The target is a cupin domain-containing protein from Hyphomicrobiales.

Target sequence: MTGASQTVITRAEERPREAWDDPAKGSVAWHTLFSADITPTDSLSAGIAILPPGGTNPPHRHAEAELYFILEGNGVLTVDGLESPVGKGAAIFIPGQAWHSLRNEGDAELRLFYVFPTGRFSDVIYEFSD

Starting nanobody, numbered sequentially along the chain: QVQLQESGGGLVQAGSSLRLACAATGSTSNIFQMGWYRQAPGKQRGMVAIITISGKTRYADSVKGRFTISRDNAKNTVYLQMNSLKPEDTATYYCHAGYPDISPGYHRMKDYWGQGTQVTVSS

Structure prediction before any mutation:
């Protein structure tokens, strides 16, 4: 179909930096690479997430499973209370509905590629714990 | 700027129904999610139901099958139909909207909240 999805080639520097305004949602920032909200794509949404030194992506969950691929740096991933050290080259599958968090305890930036199995990031409904 | 105005709360007996409404006004074109949260005394504010711009919904387990969220995009209004109400549903119900605050090169994902409407369910 002529209105269908297209090949898109992009990089984080071509996208706005995004972050939660509420500090209770941590210090994670990201660049959305693909989402039907902004690109002529479907089925997947994806981006680059960044945690500054000492930064957090606090406990949260969503219906969608998620993939992370660690591009740079080291962190501690927690999934349903279980901590795992993760670093450059790690590929991570996070089951849907699992409570998960990531913290950067190091001195360098932690960068990762993330993917959701849904075409719009605006359709990913976050639930944050406290 | 977005303002959210709730209506439809009240005191009802267990088993009754209520319909909450939340009208959004102001710069509403970028709202990507709307929904309802609730807070009972001594508890944290918790999600009840969320609806996205595309119509995808999510419900707290405690309300599935009893509550229905819907959206009228022409009126920028979200509704919560609450059936088979229980005393445990007693809470202040807050409307929520997710909205990106867009600046060149930088977007902040903001949370806007209504003032809240009380729902009290007596046995």
């Amino acid at each position: 179909m002529t209105g269908a999805s297209q090949t898109v080639i992009t990089r984080a520097e071509e996208r706005p930096r995004e972050a939660w305004d509420d500090p209770a949602k941590g210090s994670v920032a990201w660049h959305t690479l693909f989402s039907a909200d902004i690109t002529p794509t479907d089925s997947l949404s994806a981006g680059i997430a960044i945690l500054p030194p000492g930064g957090t992506n606090p406990p949260h969950r969503h219906a969608e499973a998620e993939l992370y691929f660690i591009l740079e740096g080291n962190g501690v991933l927690t999934v349903d209370g279980l901590e795992s050290p993760v670093g450059k080259g790690a590929a991570i599958f996070i089951p849907g509905q699992a409570w998960h968090s990531l913290r950067n305890e190091g001195d360098a930036e932690l960068r990762l590629f993330y993917v959701f199995p849904t075409g719009r990031f605006s359709d990913v409904i976050y639930e944050f714990s406290d | 700027q977005v303002q959210l105005q709730e209506s439809g709360g009240g005191l009802v007996q267990a088993g009754s129904s209520l319909r909450l409404a939340c009208a959004a006004t102001g710069s509403t074109s970028n709202i990507f999610q709307m929904g309802w949260y609730r807070q009972a005394p001594g508890k944290q504010r918790g999600m009840v139901a969320i609806i996205t711009i595309s119509g995808k919904t999510r419900y707290a387990d405690s309300v599935k099958g009893r509550f229905t969220i819907s959206r009228d995009n022409a009126k920028n209004t979200v509704y919560l139909q609450m059936n088979s109400l229980k005393p445990e549903d007693t809470a202040t119900y807050y409307c929520h909207a997710g909205y990106p605050d867009i600046s060149p090169g930088y977007h902040r994902m903001k949370d806007y909240w209504g003032q809240g409407t009380q729902v009290t369910v007596s046995s």

Every structure and effect described here comes from computer prediction rather than measurement.

Problem: What happens when the binder receives T52→Y/H107→E/R108→M/D111→Y, one substitution in CDR2 and three in CDR3?

Solution: The variant ranks far lower than the start, and no reliable complex is modelled. T52 originally hydrogen-bonds to target D123, H107 lies against target P16 and E18, and R108 and D111 form salt bridges with target D21 and K25. Losing both charge pairs could be costly, but the four effects cannot be separated.

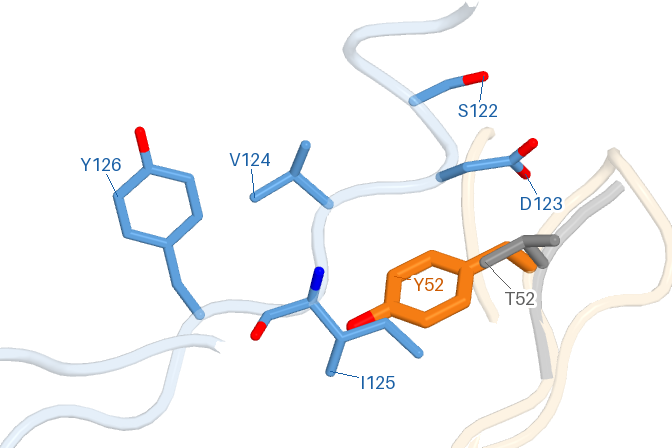
T52→Y, overlaid on the earlier pose near target S122, D123 and I125, with the old side chain gray, the new one orange and target residues blue. Dashes in these pictures mark polar contacts in a single prediction; the text follows the consensus of the predictions, so the two can differ.

Problem: How does T52→I fare alone?

Solution: Predicted affinity is much lower, again without a dependable pose. T52 fits against target D123 and I125 while hydrogen-bonding to the aspartate. Isoleucine keeps the branched shape but is larger and has no hydroxyl, which suggests that this site needs a small polar side chain.

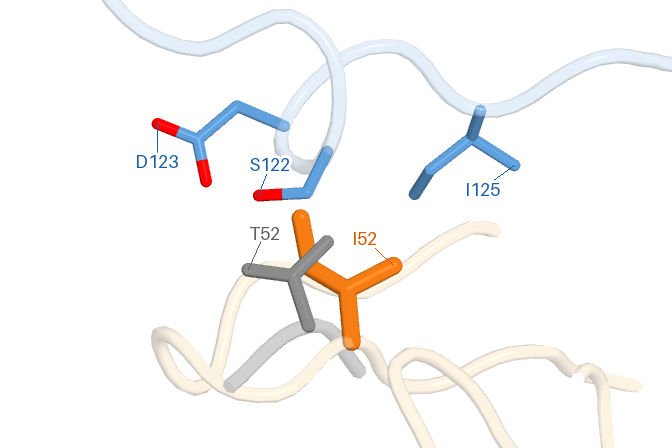
T52→I beside target S122, D123 and I125.

Problem: What is the effect of I53→R/S54→T in CDR2?

Solution: The modelled interface improves, and both substitutions are carried forward. T54 keeps the serine's hydrogen bond to target D123 and also packs against it, plausibly through its extra methyl group. I53 only grazes target S122, and R53 finds no consistent partner. Elsewhere, binder M47 and M109 gain contact with target E127 and E18 respectively, while binder K56 loses its salt bridge to target E64. Neither substitution can take sole credit.

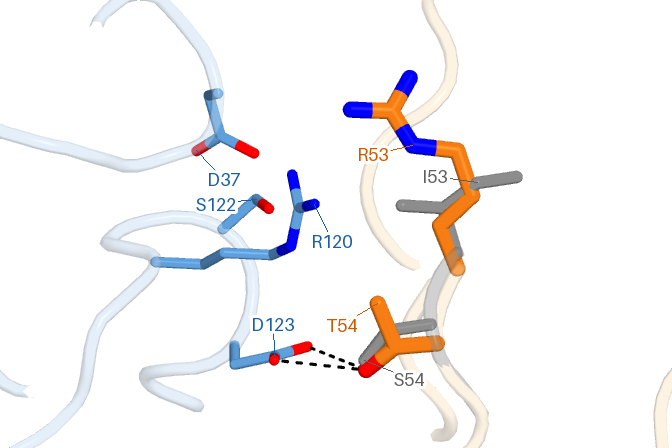
I53→R/S54→T with target R120, S122 and D123.

Problem: How does Q33→S/R58→M/Y106→W/M109→V, spanning all three CDRs, compare with the best design so far?

Solution: It is predicted to bind far worse. S33 lacks the glutamine's hydrogen bonds to the backbone of target S122 and V124. M58 still touches target I125 but gives up the arginine's salt bridge to target E127 and hydrogen bond to target Q97. W106 covers more surface than tyrosine, and V109 retains contact with target W20 and W30, yet binder G105 and R108 lose their bonds to target R17 and D21. The polar losses may together outweigh the added packing.

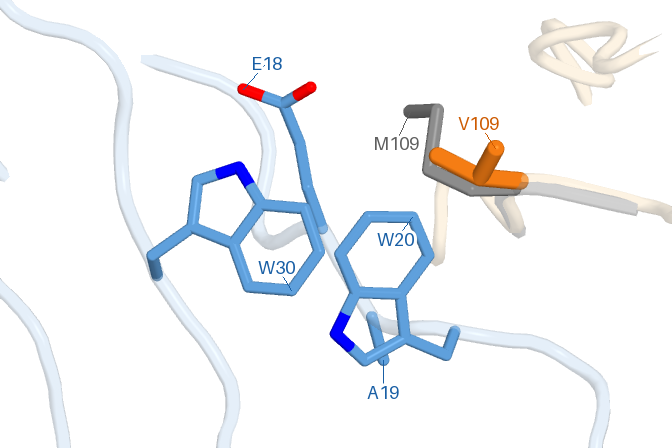
M109→V among target E18, A19, W20 and W30.

Problem: What follows from pairing a CDR1 and a CDR2 substitution in F32→Y/T52→I?

Solution: The pair is computed to be strongly unfavorable. I52 still rests on target D123 and I125 but cannot hydrogen-bond to the aspartate. Binder T54 loses its bond to that residue too, and binder Q33 its backbone bonds. Y32 trades the phenylalanine's contact with target S122 for a faint one with target W20. Since T52→I is damaging alone, it may account for the result.

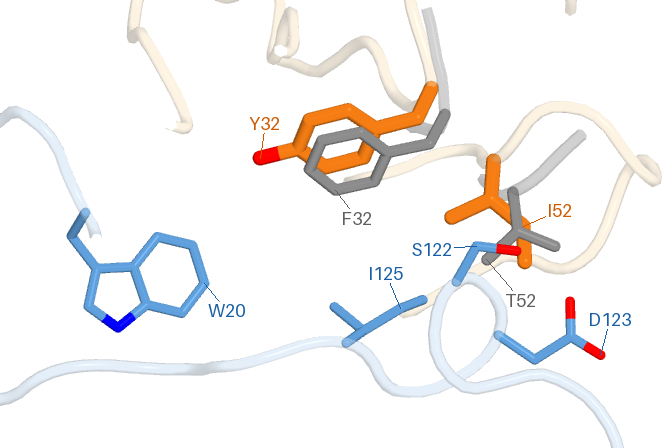
F32→Y/T52→I with target W20, S122, D123 and I125.

Problem: How does the binder respond to R53→F in CDR2 with G105→A in CDR3, written R53→F/G105→A?

Solution: The modelled interface deteriorates sharply. The backbone hydrogen bond between G105 and target R17 disappears, as does the packing of binder M47 on target E127 and of binder M109 on target E18. Neither arginine nor phenylalanine at 53 holds a steady contact, so the contacts do not reveal that position's share in the drop.

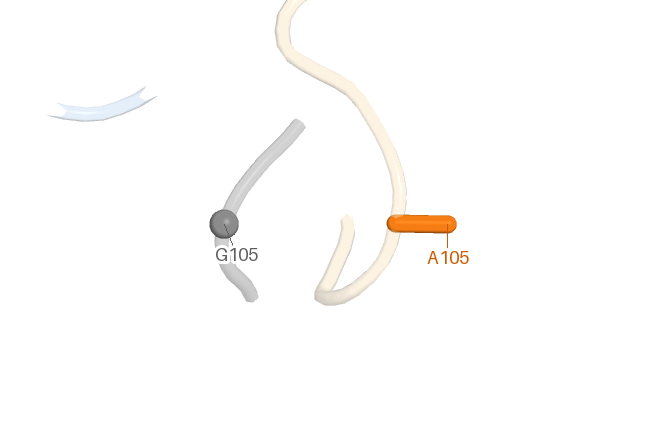
G105→A, with the old binder overlaid on the new pose and no target residue close enough to draw.

Problem: What does H107→I do in CDR3?

Solution: Predicted affinity is higher, and I107 joins the best design so far. Like histidine, it lies against target P16 and E18 while its backbone hydrogen-bonds to target R17 and A19. Isoleucine favors extended backbone and suits a proline's nonpolar ring, so it may steady the pairing with this target strand. Farther off, binder K56 regains its salt bridge to target E64 and binder R58 meets target H62, though binder M109 leaves target E18.

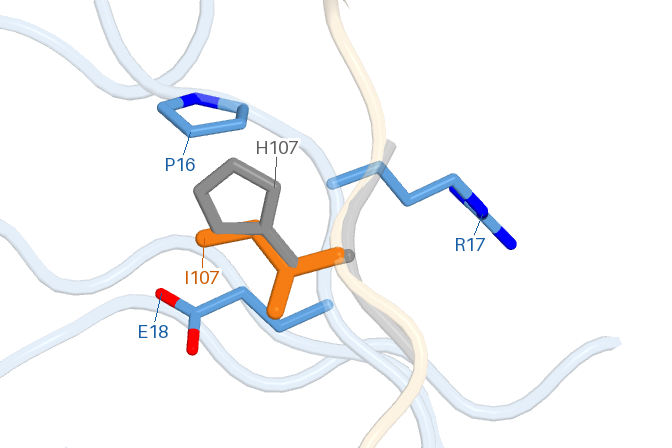
H107→I next to target P16, R17 and E18.

Problem: What comes of adding two charges to CDR3 with Y106→E/M109→K?

Solution: The ranking is essentially unchanged, and the pair is not adopted here. E106 replaces the tyrosine's packing on target R17 and A19 with a salt bridge to the arginine. K109 forms another with target E18, keeping its backbone bonds and its contact with target W20 and W30. Exposed salt bridges often gain little because both partners must shed water, which could explain the tie.

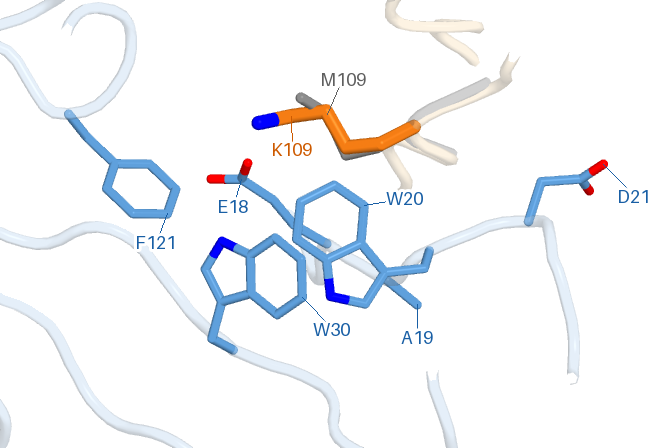
M109→K with target E18, W20, D21 and W30.

Problem: What is the result of Y106→S/I107→S in the same loop?

Solution: This variant ranks far lower and has no trustworthy pose. Y106 covers target R17 and A19, and I107 covers target P16 and E18. Serine can still offer backbone hydrogen bonds, but two such small side chains probably supply too little packing and too little preference for a strand.

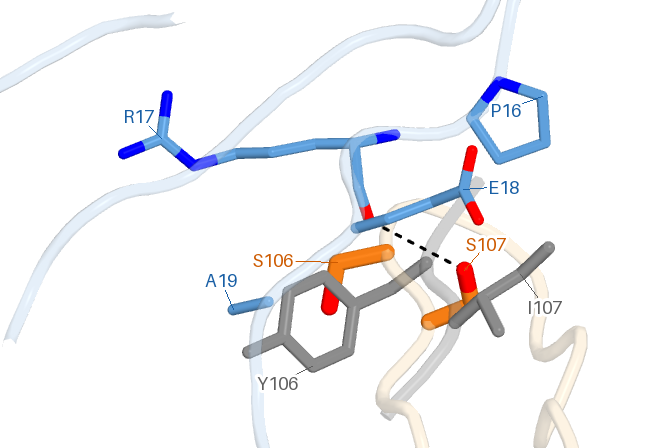
Y106→S/I107→S along target P16, R17, E18 and A19.

Problem: How does F32→L/T52→G/R108→H/K110→R, which alters every CDR, perform?

Solution: It is predicted to bind much worse, and the complex cannot be placed reliably. F32 previously touches target S122, while R108 and K110 both meet target D21. Glycine removes the hydroxyl that T52 offers target D123, and a mostly neutral histidine is a poor replacement in the R108 salt bridge. Either loss could matter, but neither is isolated.

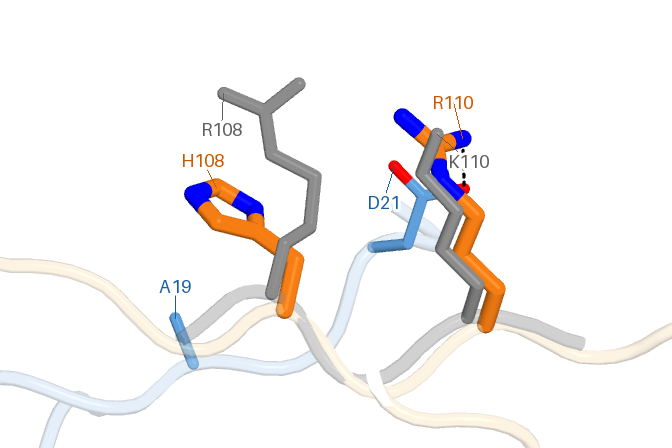
R108→H/K110→R near target A19 and D21.

Problem: What does T54→P in CDR2 with G105→R in CDR3, or T54→P/G105→R, produce?

Solution: Predicted affinity is far lower. R105 preserves the backbone bond to target R17, whereas P54 loses the hydrogen bond to target D123 and hardly reaches it. Binder F32 and Q33 also lose their contacts around target S122, although binder K56 gains a bond to the backbone of target D123. Proline, with neither a hydroxyl nor a backbone NH to donate, is the likelier cause.

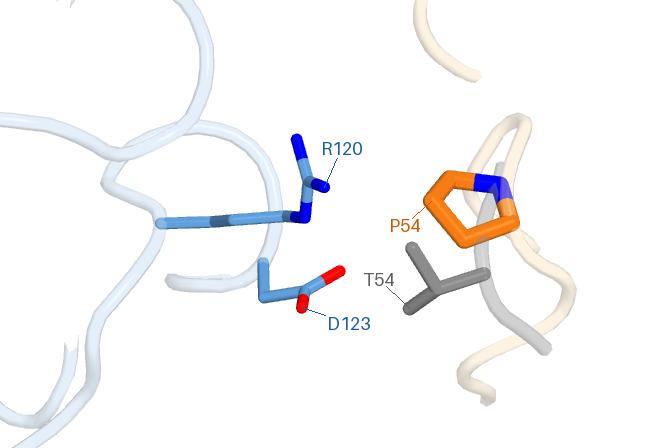
T54→P near target R120 and D123.

Problem: Where does F32→Y/P100→L/Y106→E/M109→K, in CDR1 and CDR3, rank?

Solution: It ranks higher, and all four substitutions are carried forward. K109 keeps the methionine's backbone bonds to target A19 and D21 and its packing on target W20 and W30. Binder R108 gains a hydrogen bond to the backbone of target W20. However, Y32 and E106 only brush the target, position 100 has no stable contact before or after, and binder Q33 loses its backbone bonds. Y106→E/M109→K alone is neutral, so the gain may involve Y32, L100 or the combination; the contacts leave it largely unexplained.

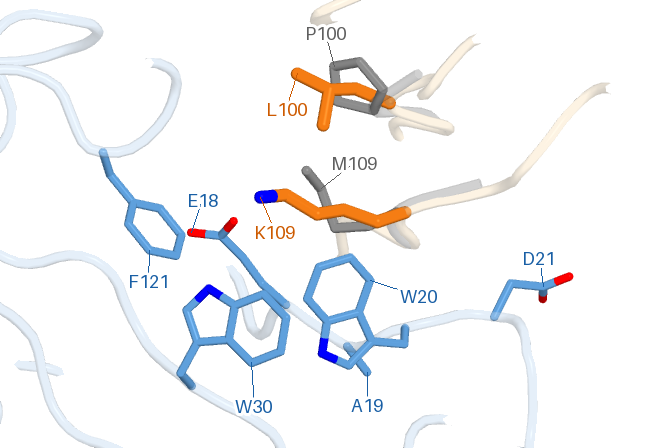
P100→L/M109→K with target E18, W20, D21 and W30.

Problem: What happens with K56→F/G105→N/I107→D/R108→K in CDR2 and CDR3?

Solution: The combination is computed to be highly unfavorable, with no credible pose. Phenylalanine removes the positive charge of K56 beside target D123. Aspartate replaces the nonpolar I107 next to target E18, inviting repulsion. Lysine keeps the charge of R108 but may not reproduce its bonds to target W20 and D21, and asparagine restricts the backbone where G105 meets target R17. Their separate contributions are unknown.

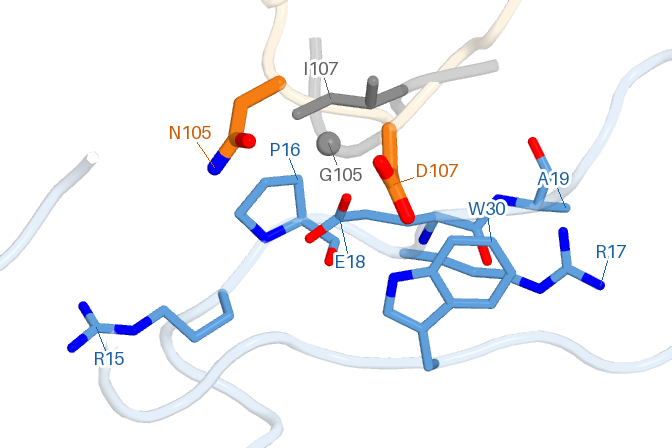
G105→N/I107→D, overlaid on the earlier pose near target P16, R17, E18 and A19.

Problem: What does restoring methionine in CDR3 with K109→M do?

Solution: Predicted affinity stays about level, and K109 remains. Both residues make backbone bonds to target A19 and D21 and lie against target W20 and W30. Methionine adds packing on target A19, while binder R108 loses its bond to target W20. A long, flexible side chain seems to serve here with or without a charge.

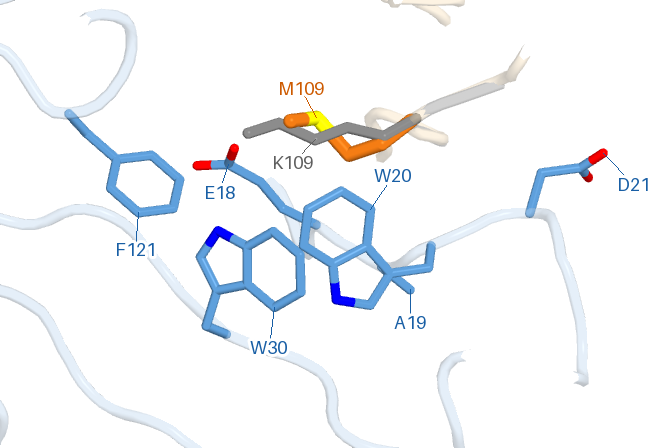
K109→M with target A19, W20, D21 and W30.

Problem: What is the effect of G105→A by itself in CDR3?

Solution: It is computed to be roughly neutral, and glycine stays. The backbone bond to target R17 gives way to a glancing contact, so that bond appears dispensable in this design. This points toward R53→F in the earlier drop with R53→F/G105→A, although the surrounding sequence has changed since then.

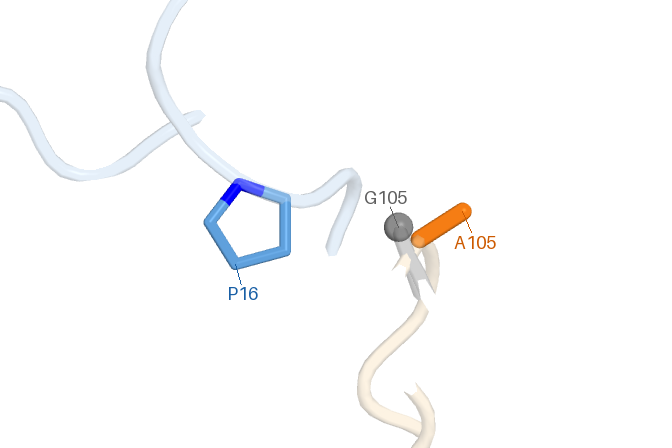
G105→A near target P16.

Problem: How does I50→W in CDR2 affect the complex?

Solution: The variant is predicted to bind worse. Tryptophan rests on target I125 just as isoleucine does, and binder Q33 even recovers its bonds to the backbone of target S122 and V124. The large ring may fit less comfortably, but the contacts do not explain the decline.

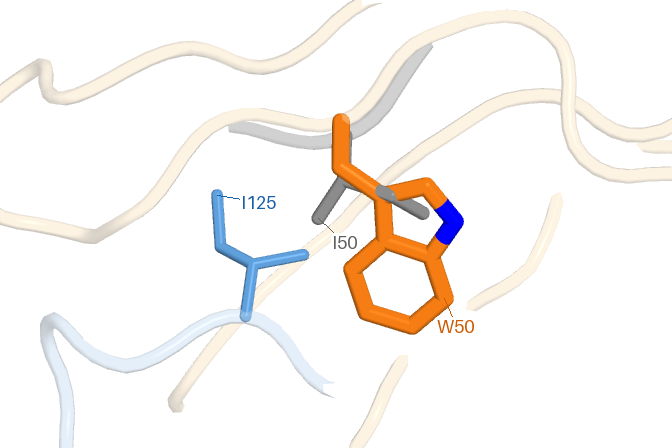
I50→W against target I125.

Problem: What does returning to tyrosine in CDR3 with E106→Y change?

Solution: The modelled interface is about as good as before, and E106 is retained. The glutamate only skims target P16 and R17. Tyrosine packs against the arginine, but binder R108 loses its bond to the backbone of target W20. Position 106 apparently accepts either side chain.

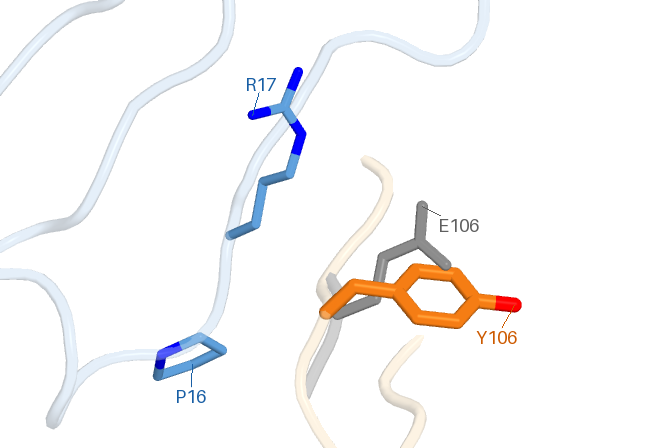
E106→Y beside target P16 and R17.

The overall best design carries F32→Y/I53→R/S54→T/P100→L/Y106→E/H107→I/M109→K. It ranks far higher than the start, and its interface is predicted with confidence.

Final sequence: QVQLQESGGGLVQAGSSLRLACAATGSTSNIYQMGWYRQAPGKQRGMVAIITRTGKTRYADSVKGRFTISRDNAKNTVYLQMNSLKPEDTATYYCHAGYLDISPGEIRKKDYWGQGTQVTVSS

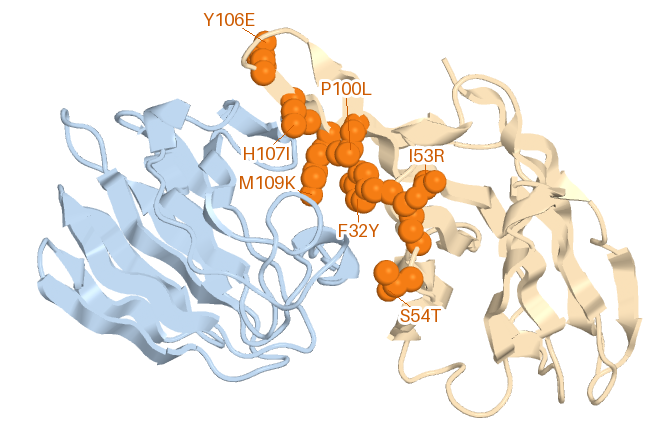
The final complex, with the target pale blue, the binder pale orange and side chains that differ from the start as orange spheres.

The predictions favor a binder that holds two patches of this target. At the first, around target D123 and I125, CDR2 does best with small hydroxyl-bearing side chains at 52 and 54, both threonine in the final design. Binder I50 supplies compact nonpolar packing on target I125, K56 lies against target D123, and R58 reaches target Q97 and E127.

At the second, CDR3 pairs its backbone with target R17, A19 and D21 through positions 107 and 109. The predictions favor isoleucine at 107, over target P16 and E18, and accept methionine or lysine at 109, against target W20 and W30. Binder R108 and D111 provide complementary charges for target D21 and K25, though neither is tested alone. There is more freedom at 105, which tolerates alanine, and at 106, which takes tyrosine or glutamate.

The predictions argue most directly against isoleucine at 52 and tryptophan at 50. With less certainty, since these come in combinations, they also discourage phenylalanine at 53, proline at 54, small or acidic residues at 107, and replacing R58 or R108.